User: The target is a bacterial BadM/Rrf2 family transcriptional regulator.

Target sequence: MKLTAFTDYSLRVLIYLAADPDRRATIAEICRAFDIKENHLTKVVHHLGKRGWVATTRGKGGGLVLAKAASEICVGHVVRDTEGQAAPAECFAQEESSCAIVSCCRLKGVLAEAVKAFYAVLDRYTLADITRNPRELAGILHIHRPQVATAIA

Starting binder sequence: SGYMNLDDDEEFPKRVLAYGKRLAREQGNTEYLAMLEAMEKNWSQEYLFPAMDIADELEEADEARKAAAQ

Predicted structure:
């Protein structure tokens, strides 16, 4: 199974915010940290906000933070939300027209079991579990906190 | 969402605006139509997020109308 870019970027946004949960981050700075195009990350952040994973403030000086504690963010729930935006999950859900592949019902059942096991693993982890050393993570990711001297521009 | 496109597409803001304007016209929502048209005239990257918010609200209203018609 391959996660979509949308899911990958969604997890990166959440991990970035968890590394310094008290500091608001801008879409632009996250784009720089991960080399993601701004239109793409705007789509991701908008979805995460709509689903209640992040809280956003619009306008100049705005930014985003986690909407709930990292210990309350289940990785499996996030991935289900973000894979629901991508075609792979829809392919499994739209089997009504698969009468032409009825002979493959056994394969479909095996793949469904594998997907269930995949999410069973992810359901055991929170965002806090995968970001246990947020200070070290902040140092690795970037961690390009604006200096007071450079923030004037 | 009817405007969502997962590809990295420079045309994505145009799709959001076109979708939102179409729904606003169909619903007679002249306030949102005027807001989307103003955004389009003097586009800025900061408008993408609020344009998506407007499009989502219009889509929710459209879905409610379709459900009520059944």
């Amino acid at each position: 199974m391959k996660l979509t870019a949308f899911t990958d970027y969604s997890l990166r946004v959440l991990i970035y915010l968890a590394a310094d949960p008290d500091r608001r981050a801008t879409i632009a700075e996250i784009c720089r940290a991960f080399d993601i195009k701004e239109n793409h990350l705007t789509k991701v952040v908008h979805h995460l906000g709509k689903r209640g994973w992040v809280a956003t403030t619009r306008g100049k000086g705005g930014g985003l933070v986690l909407a709930k504690a990292a210990s309350e963010i289940c990785v499996g729930h996030v991935v289900r939300d973000t894979e629901g935006q991508a075609a792979p999950a829809e392919c499994f859900a739209q089997e009504e027209s698969s009468c032409a592949i009825v002979s493959c019902c056994r394969l479909k059942g095996v793949l469904a079991e594998a997907v269930k096991a995949f999410y069973a693993v992810l359901d055991r982890y929170t965002l806090a579990d995968i970001t246990r050393n947020p200070r070290e993570l902040a140092g690795i990711l970037h961690i390009h906190r604006p200096q007071v001297a450079t923030a004037i521009a | 969402s009817g405007y969502m496109n997962l590809d990295d597409d420079e045309e994505f803001p145009k799709r959001v605006l076109a979708y939102g304007k179409r729904l606003a016209r169909e619903q007679g929502n002249t306030e949102y139509l005027a807001m989307l048209e103003a955004m389009e005239k003097n586009w800025s990257q900061e408008y993408l997020f609020p344009a998506m918010d407007i499009a989502d609200e219009l889509e929710e209203a459209d879905e409610a109308r379709k459900a009520a018609a059944q």

Expert: Every structure and every effect on binding described here is computed rather than measured.

User: The binder's loop residue L6 touches target F6 and makes a backbone hydrogen bond to target H40, while binder D8 forms a salt bridge with target K37. What's the likely effect of L6M with D8L?

Expert: Likely a large loss in binding. The variant has no reliable predicted position on the target, so its contacts are unknown. Leucine cannot form a salt bridge, which may matter, but either replacement could be responsible.

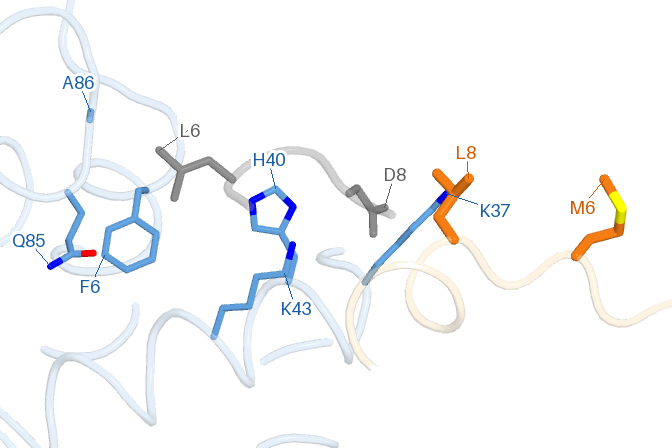
L6M and D8L overlaid on the starting pose near target F6, K37 and H40, with old side chains in gray, new ones in orange and target residues in blue. Dashes in these pictures mark polar contacts in a single prediction; a bond that most other predictions lack is treated as absent in the text.

User: If we introduced L6Q and D8Q at those same positions, should we expect the binder to improve?

Expert: No, expect a decline, again without a dependable pose. Glutamine offers neither leucine's hydrophobic surface nor aspartate's charge. Both candidates remove the acid at binder position 8, a possible shared cause.

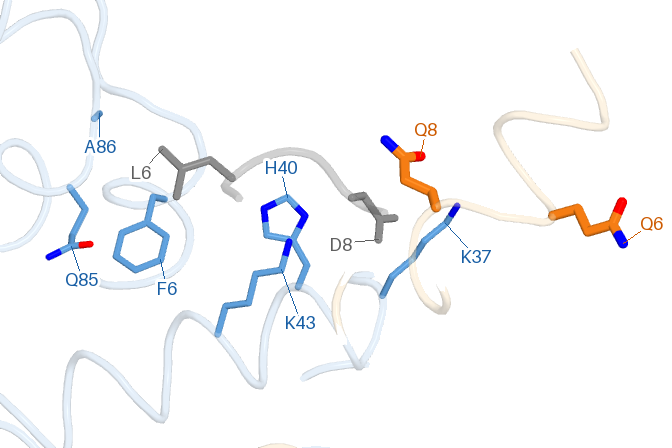
L6Q and D8Q overlaid on the starting pose near target F6, K37 and H40.

User: In the binder's third helix, Q45 touches target E38 and hydrogen-bonds to target N39, and D56 forms a salt bridge with target K50. Is the Q45Y, D56Q candidate worse at binding than the best design so far?

Expert: Yes, it is predicted to be far worse, and its placement is uncertain. Trading an amide for a bulky ring and neutralizing an acid may weaken polar anchors at both ends of this stretch.

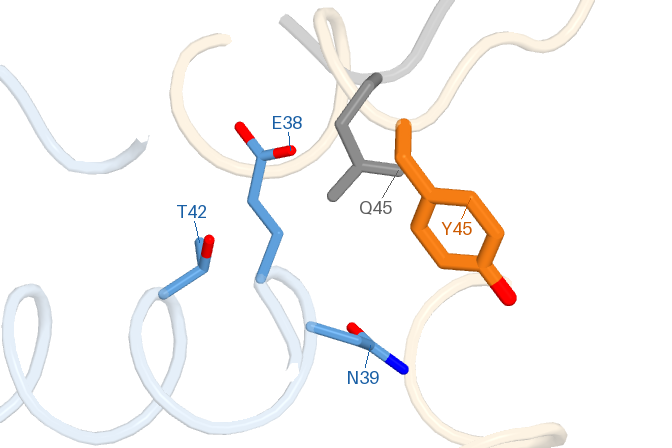
Q45Y beside target E38, N39 and T42.

User: F12, in the binder's first helix, lies against target K43. What's the likely effect of F12K, together with D56N at the salt bridge to target K50?

Expert: Likely a large loss, with no trustworthy pose. A phenyl ring can cover a lysine's hydrocarbon stem, whereas another lysine may repel it. Asparagine keeps aspartate's shape but loses its charge, so both replacements are suspects.

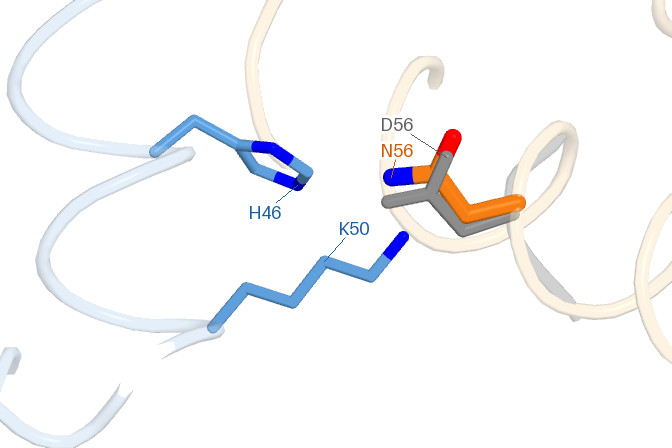
D56N overlaid on the starting pose near target H46 and K50.

User: In the binder's loop, D7 makes a backbone hydrogen bond to target K43, and D9 only grazes target N39 and K43. Should we expect D7N with D9E to improve the binder?

Expert: No, expect a steep decline and no settled pose. The contacts don't explain such a response to mild replacements, though these aspartates might help shape the loop.

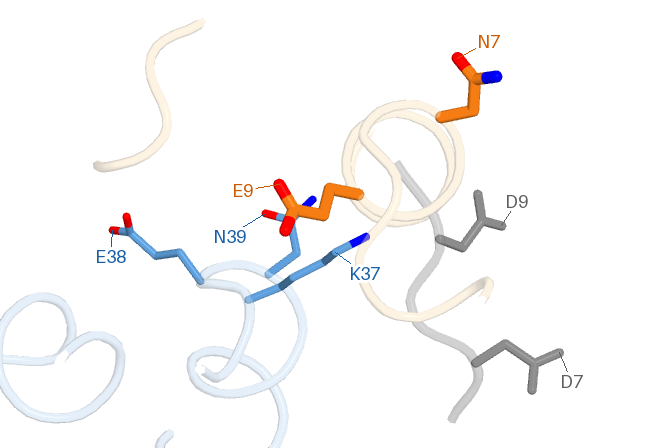
D7N and D9E overlaid on the starting pose near target K37, E38 and N39.

User: Binder D8 pairs with target K37, while E63, in the binder's third helix, has no lasting target contact. Is the D8N, E63K candidate worse than the best design so far?

Expert: Yes, far worse by prediction, and it cannot be placed with confidence. Even a close neutral mimic of D8 accompanies a loss, suggesting that charge matters. However, E63K also makes the binder less negative toward a site rich in basic residues.

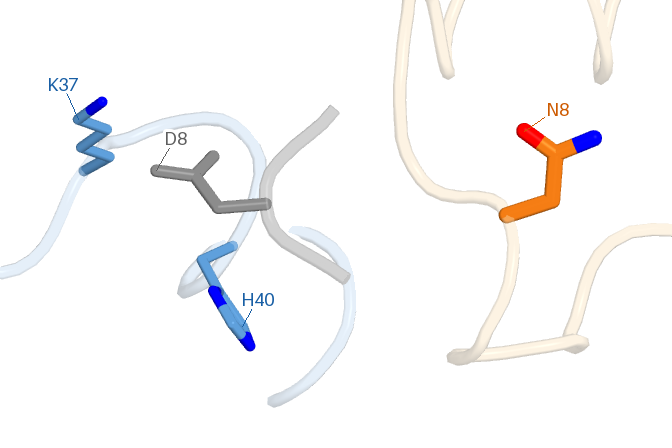
D8N overlaid on the starting pose near target K37 and H40.

User: What's the likely effect of F12A, at the binder's contact with target K43, plus D56E, at its salt bridge with target K50?

Expert: Likely a loss in binding, with the pose unresolved. Glutamate preserves the charge, so removing the ring is a tempting explanation, but the acid's extra length could also fit poorly.

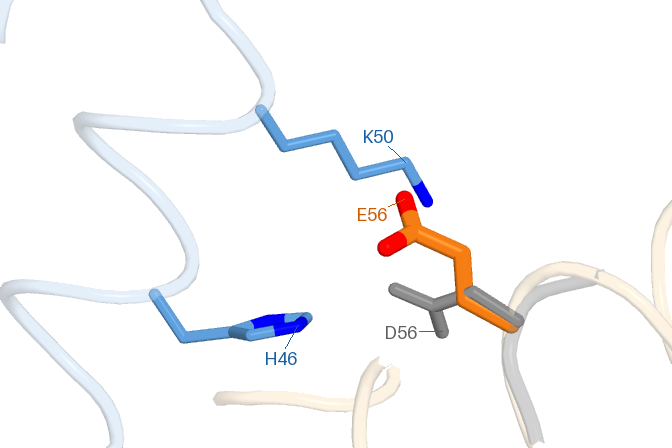
D56E overlaid on the starting pose near target H46 and K50.

User: The binder's loop residue Y3 just brushes target H46, and binder Q45 meets target E38 and N39. If we introduced Y3L and Q45S, should we expect improvement?

Expert: No, expect a decline, with no clear binding arrangement. Serine may be too short to reproduce glutamine's hydrogen bond, though the missing aromatic ring could contribute too.

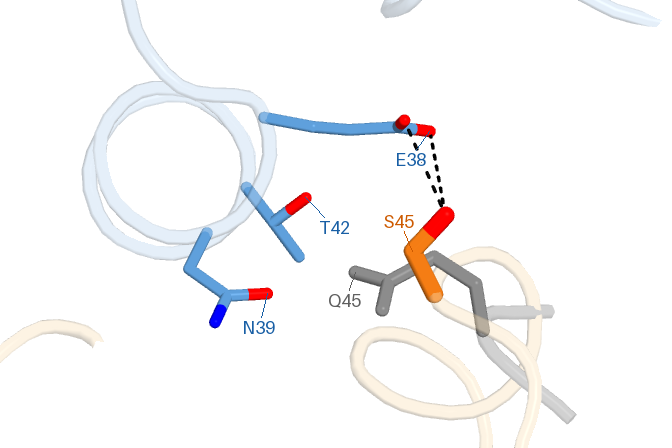
Q45S beside target E38, N39 and T42.

User: Neither A34 in the binder's second helix nor P50 in its third touches the target consistently. Is the A34E, P50D candidate worse than the best design so far?

Expert: No, they're predicted to be comparable, and neither replacement is kept. The new acids find no steady partners. The pose shifts, costing binder M4 its contact with target K43 and binder D53 its hydrogen bond to target H46, apparently with little net effect.

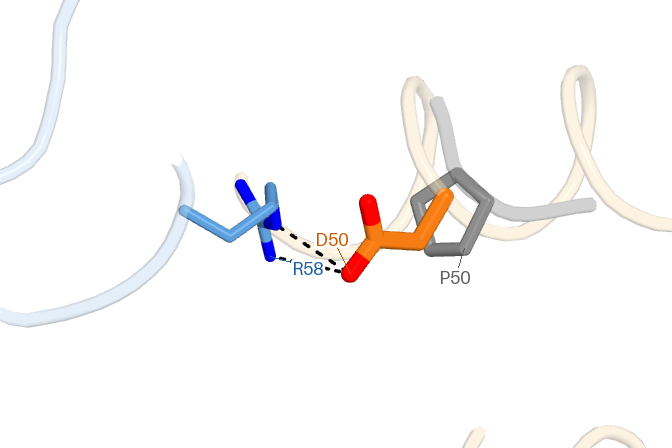
P50D with target R58.

User: Binder M52, in the third helix, rests against target H46. What's the likely effect of M52G, plus D56N opposite target K50?

Expert: Likely a large loss, with no convincing pose. Glycine removes the packing side chain and tends to destabilize helices, while asparagine gives up the salt bridge. Their shares can't be separated.

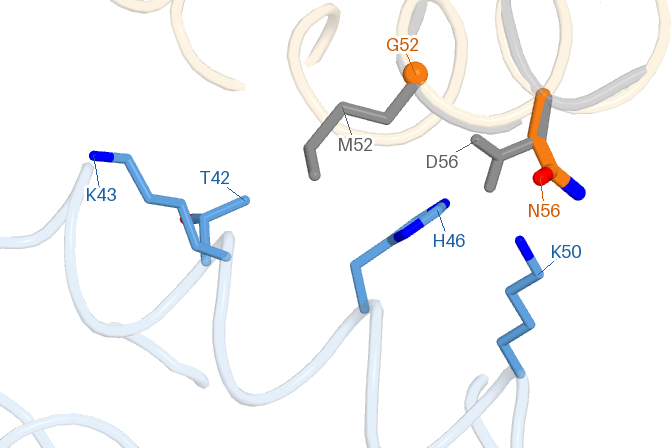
M52G and D56N overlaid on the starting pose near target H46 and K50.

User: The binder's loop residue N5 makes a backbone hydrogen bond to target K43, which binder F12 also touches. Would N5D with F12Q improve the binder?

Expert: No, expect a steep decline and an uncertain pose. Aspartate keeps the same backbone groups, so suspicion leans toward F12Q. Lysine, alanine and glutamine at that position all accompany predicted losses, although never as lone replacements.

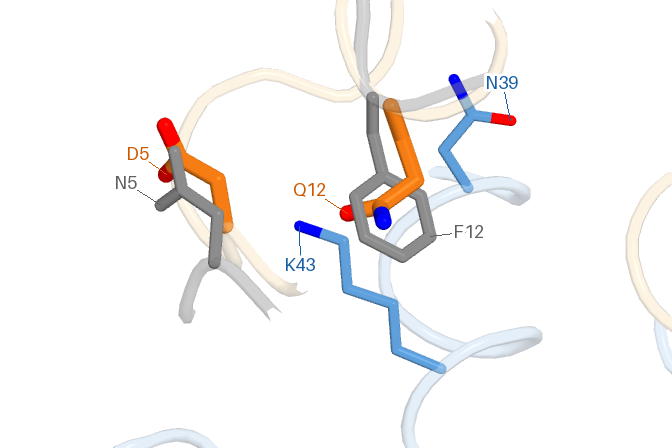
N5D and F12Q overlaid on the starting pose near target N39 and K43.

User: The binder's loop residue E10 only skims target N39, and binder D56 pairs with target K50. Is the E10W, D56N candidate worse than the best design so far?

Expert: Yes, it's predicted to be far worse, with no dependable placement. D56N accompanies large losses with different partner replacements, which points to the salt bridge without proving it. Here a bulky tryptophan could also disturb the loop.

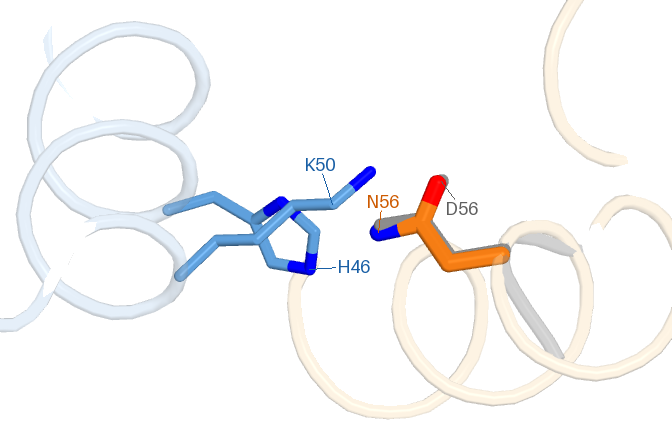
D56N overlaid on the starting pose beside target H46 and K50.

User: What's the likely effect of Q45L, where the binder meets target E38 and N39, and M52H, where it meets target H46?

Expert: Likely a large loss, again without a reliable pose, so the starting binder remains the best design so far. Leucine's side chain cannot hydrogen-bond, and histidine is more polar and rigid than methionine. Either may be a mismatch.

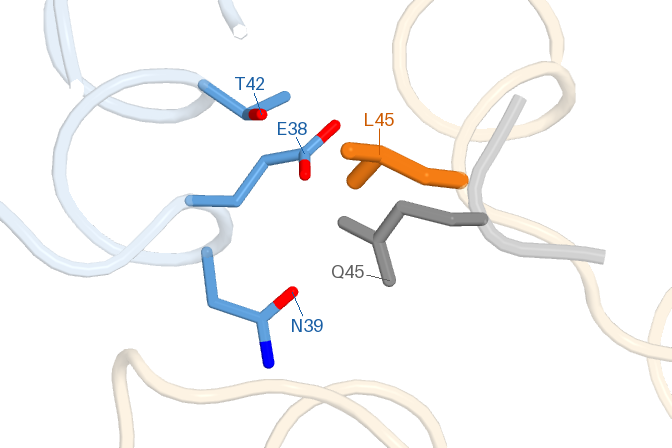
Q45L overlaid on the starting pose near target E38, N39 and T42.

User: F49, in the binder's third helix, sits against target I27, T42, V45, H46 and T56, while its neighbor P50 has no steady contact. If we introduced F49L and P50D, should we expect improvement?

Expert: Yes, a large improvement is expected, and this becomes the best design so far. Binder L49 keeps those contacts except V45. Binder D50 lies against target R58 and hydrogen-bonds to the backbone of target G59.

Elsewhere, binder Y3 settles against target H46, binder M4 trades target K43 for F6 and H47, and binder D53 loses its hydrogen bond to target H46.

Perhaps the smaller leucine lets the helix seat with D50 in reach of the target's loop, and removing proline may regularize the helix. P50D brought no predicted gain alongside A34E, so F49L or the combination probably matters.

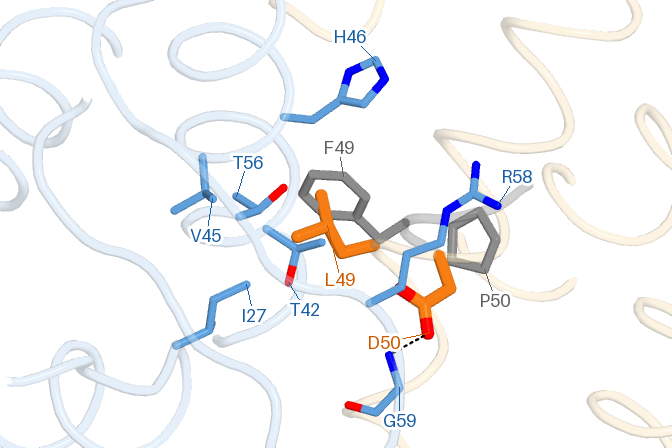
F49L and P50D near target I27, T42, V45, H46, T56, R58 and G59.

User: In that design, binder D50 meets target R58 and G59, while E46 on the same helix has no steady contact. Is the E46D, D50I candidate worse than the best design so far?

Expert: No, they're predicted to be comparable, and neither replacement is kept. Binder D46 stays unengaged, and I50 still touches target R58 but loses the bond to G59. Binder D9 gains contact with target H40, while binder L49 leaves target I27. Neither the charge nor the hydrogen bond at position 50 seems essential.

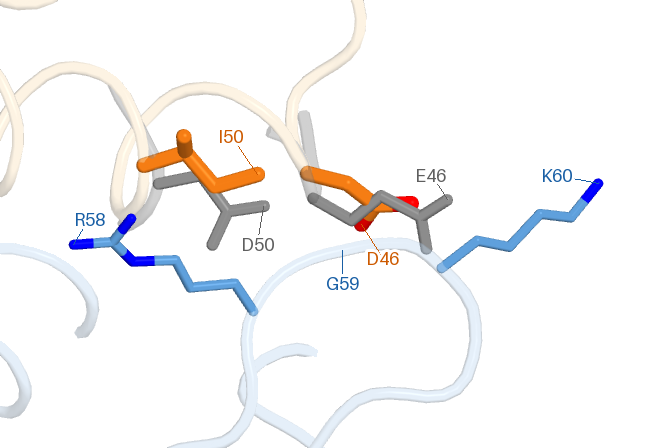
E46D and D50I near target R58, G59 and K60.

User: In the best design so far, binder Y3 touches target H46, and binder M52 touches target K43 and H46. What's the likely effect of Y3W with M52I?

Expert: Likely a gain in binding, and both are carried forward. Binder W3 spans target K43 and H46, while binder I52 fits against target T42 and H46. Binder M4 leaves target H47 and T82 for K43, whose backbone hydrogen bonds with the binder now involve M4 and L6 in place of N5.

The broader ring may cover K43 while the compact isoleucine makes room for the loop, but neither replacement can take sole credit.

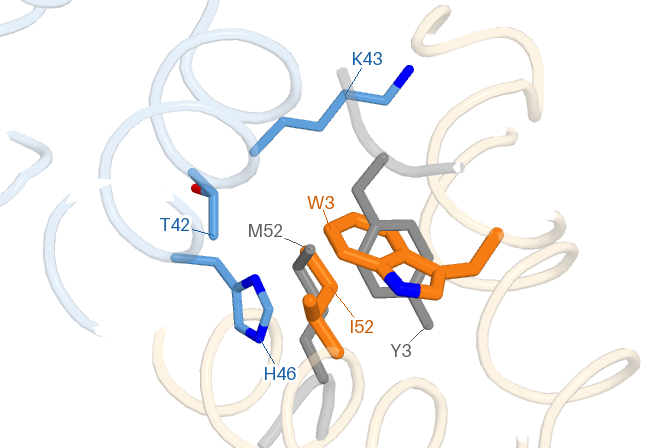
Y3W and M52I near target T42, K43 and H46.

User: Binder D50 contacts target R58 and G59, and binder I52 contacts target T42 and H46. Should we expect D50S with I52F to improve the binder?

Expert: No, expect a steep decline. Binder S50 keeps the bond to target G59 but loses R58, and binder F52 touches target K43 and H46, leaving T42. Binder W3 loses target H46, and binder M4 moves from target K43 back to H47 and T82. The phenyl ring may crowd the loop, and serine may be too small to pack against the arginine.

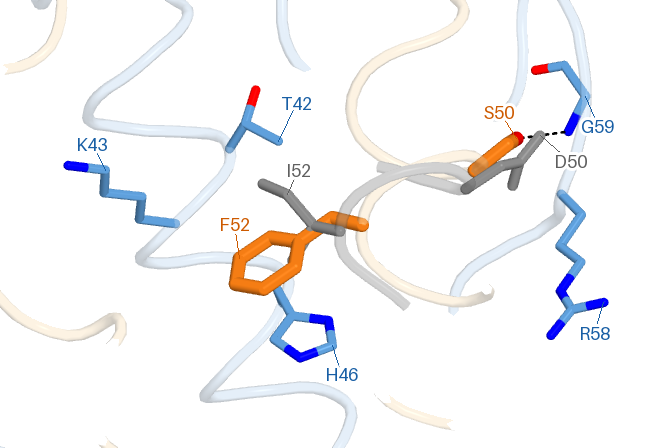
D50S and I52F near target T42, K43, H46, R58 and G59.

User: At those same positions, is the D50T, I52M candidate worse than the best design so far?

Expert: Yes, it's predicted to be worse, so D50 and I52 stay. Binder T50 also bonds to target G59 without touching R58. Binder M52 returns to target K43 and H46, and binder M4 and L6 lose their backbone bonds to K43. This fits a preference for a compact residue at position 52, although the lost R58 contact could also explain it.

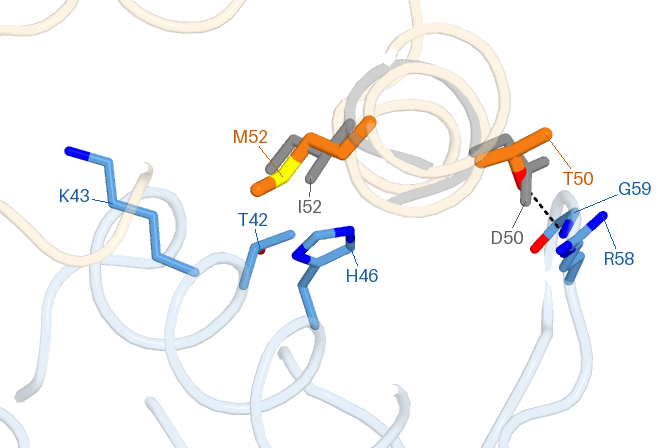
D50T and I52M near target T42, K43, H46, R58 and G59.

User: Which design is best overall, and what does this target want from a binder?

Expert: The best carries Y3W, F49L, P50D and M52I. It has a confidently modelled interface and is predicted to bind far better than the start.

Final binder sequence: SGWMNLDDDEEFPKRVLAYGKRLAREQGNTEYLAMLEAMEKNWSQEYLLDAIDIADELEEADEARKAAAQ

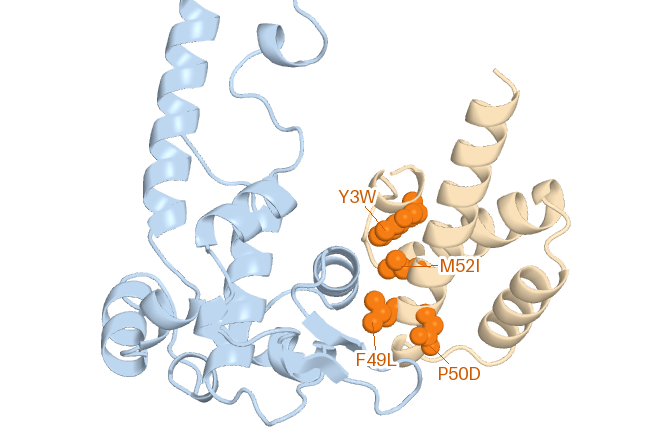
The final complex, with the target in pale blue, the binder in pale orange and side chains that differ from the start as orange spheres.

The predictions favor medium-sized aliphatic side chains at the center, with binder L48, L49 and I52 covering a target surface formed by N39, T42, H46 and T56. Around target K43, they favor aromatic binder residues W3 and F12, backbone hydrogen bonds from binder M4 and L6, and an acid at binder position 8, which now pairs with K43.

At the edges, they favor binder Q45 hydrogen-bonding to target N39, and acids facing basic residues: binder D56 and E60 with target K50, and binder D53 and E57 with target R58. Binder position 50 seems best filled by a side chain that lies against R58, as aspartate and isoleucine do.

The predictions argue against neutralizing binder D8 or D56, replacing F12 or Q45, and putting glycine or a ring at position 52. Because every candidate pairs its replacements, these preferences are inferences about individual positions.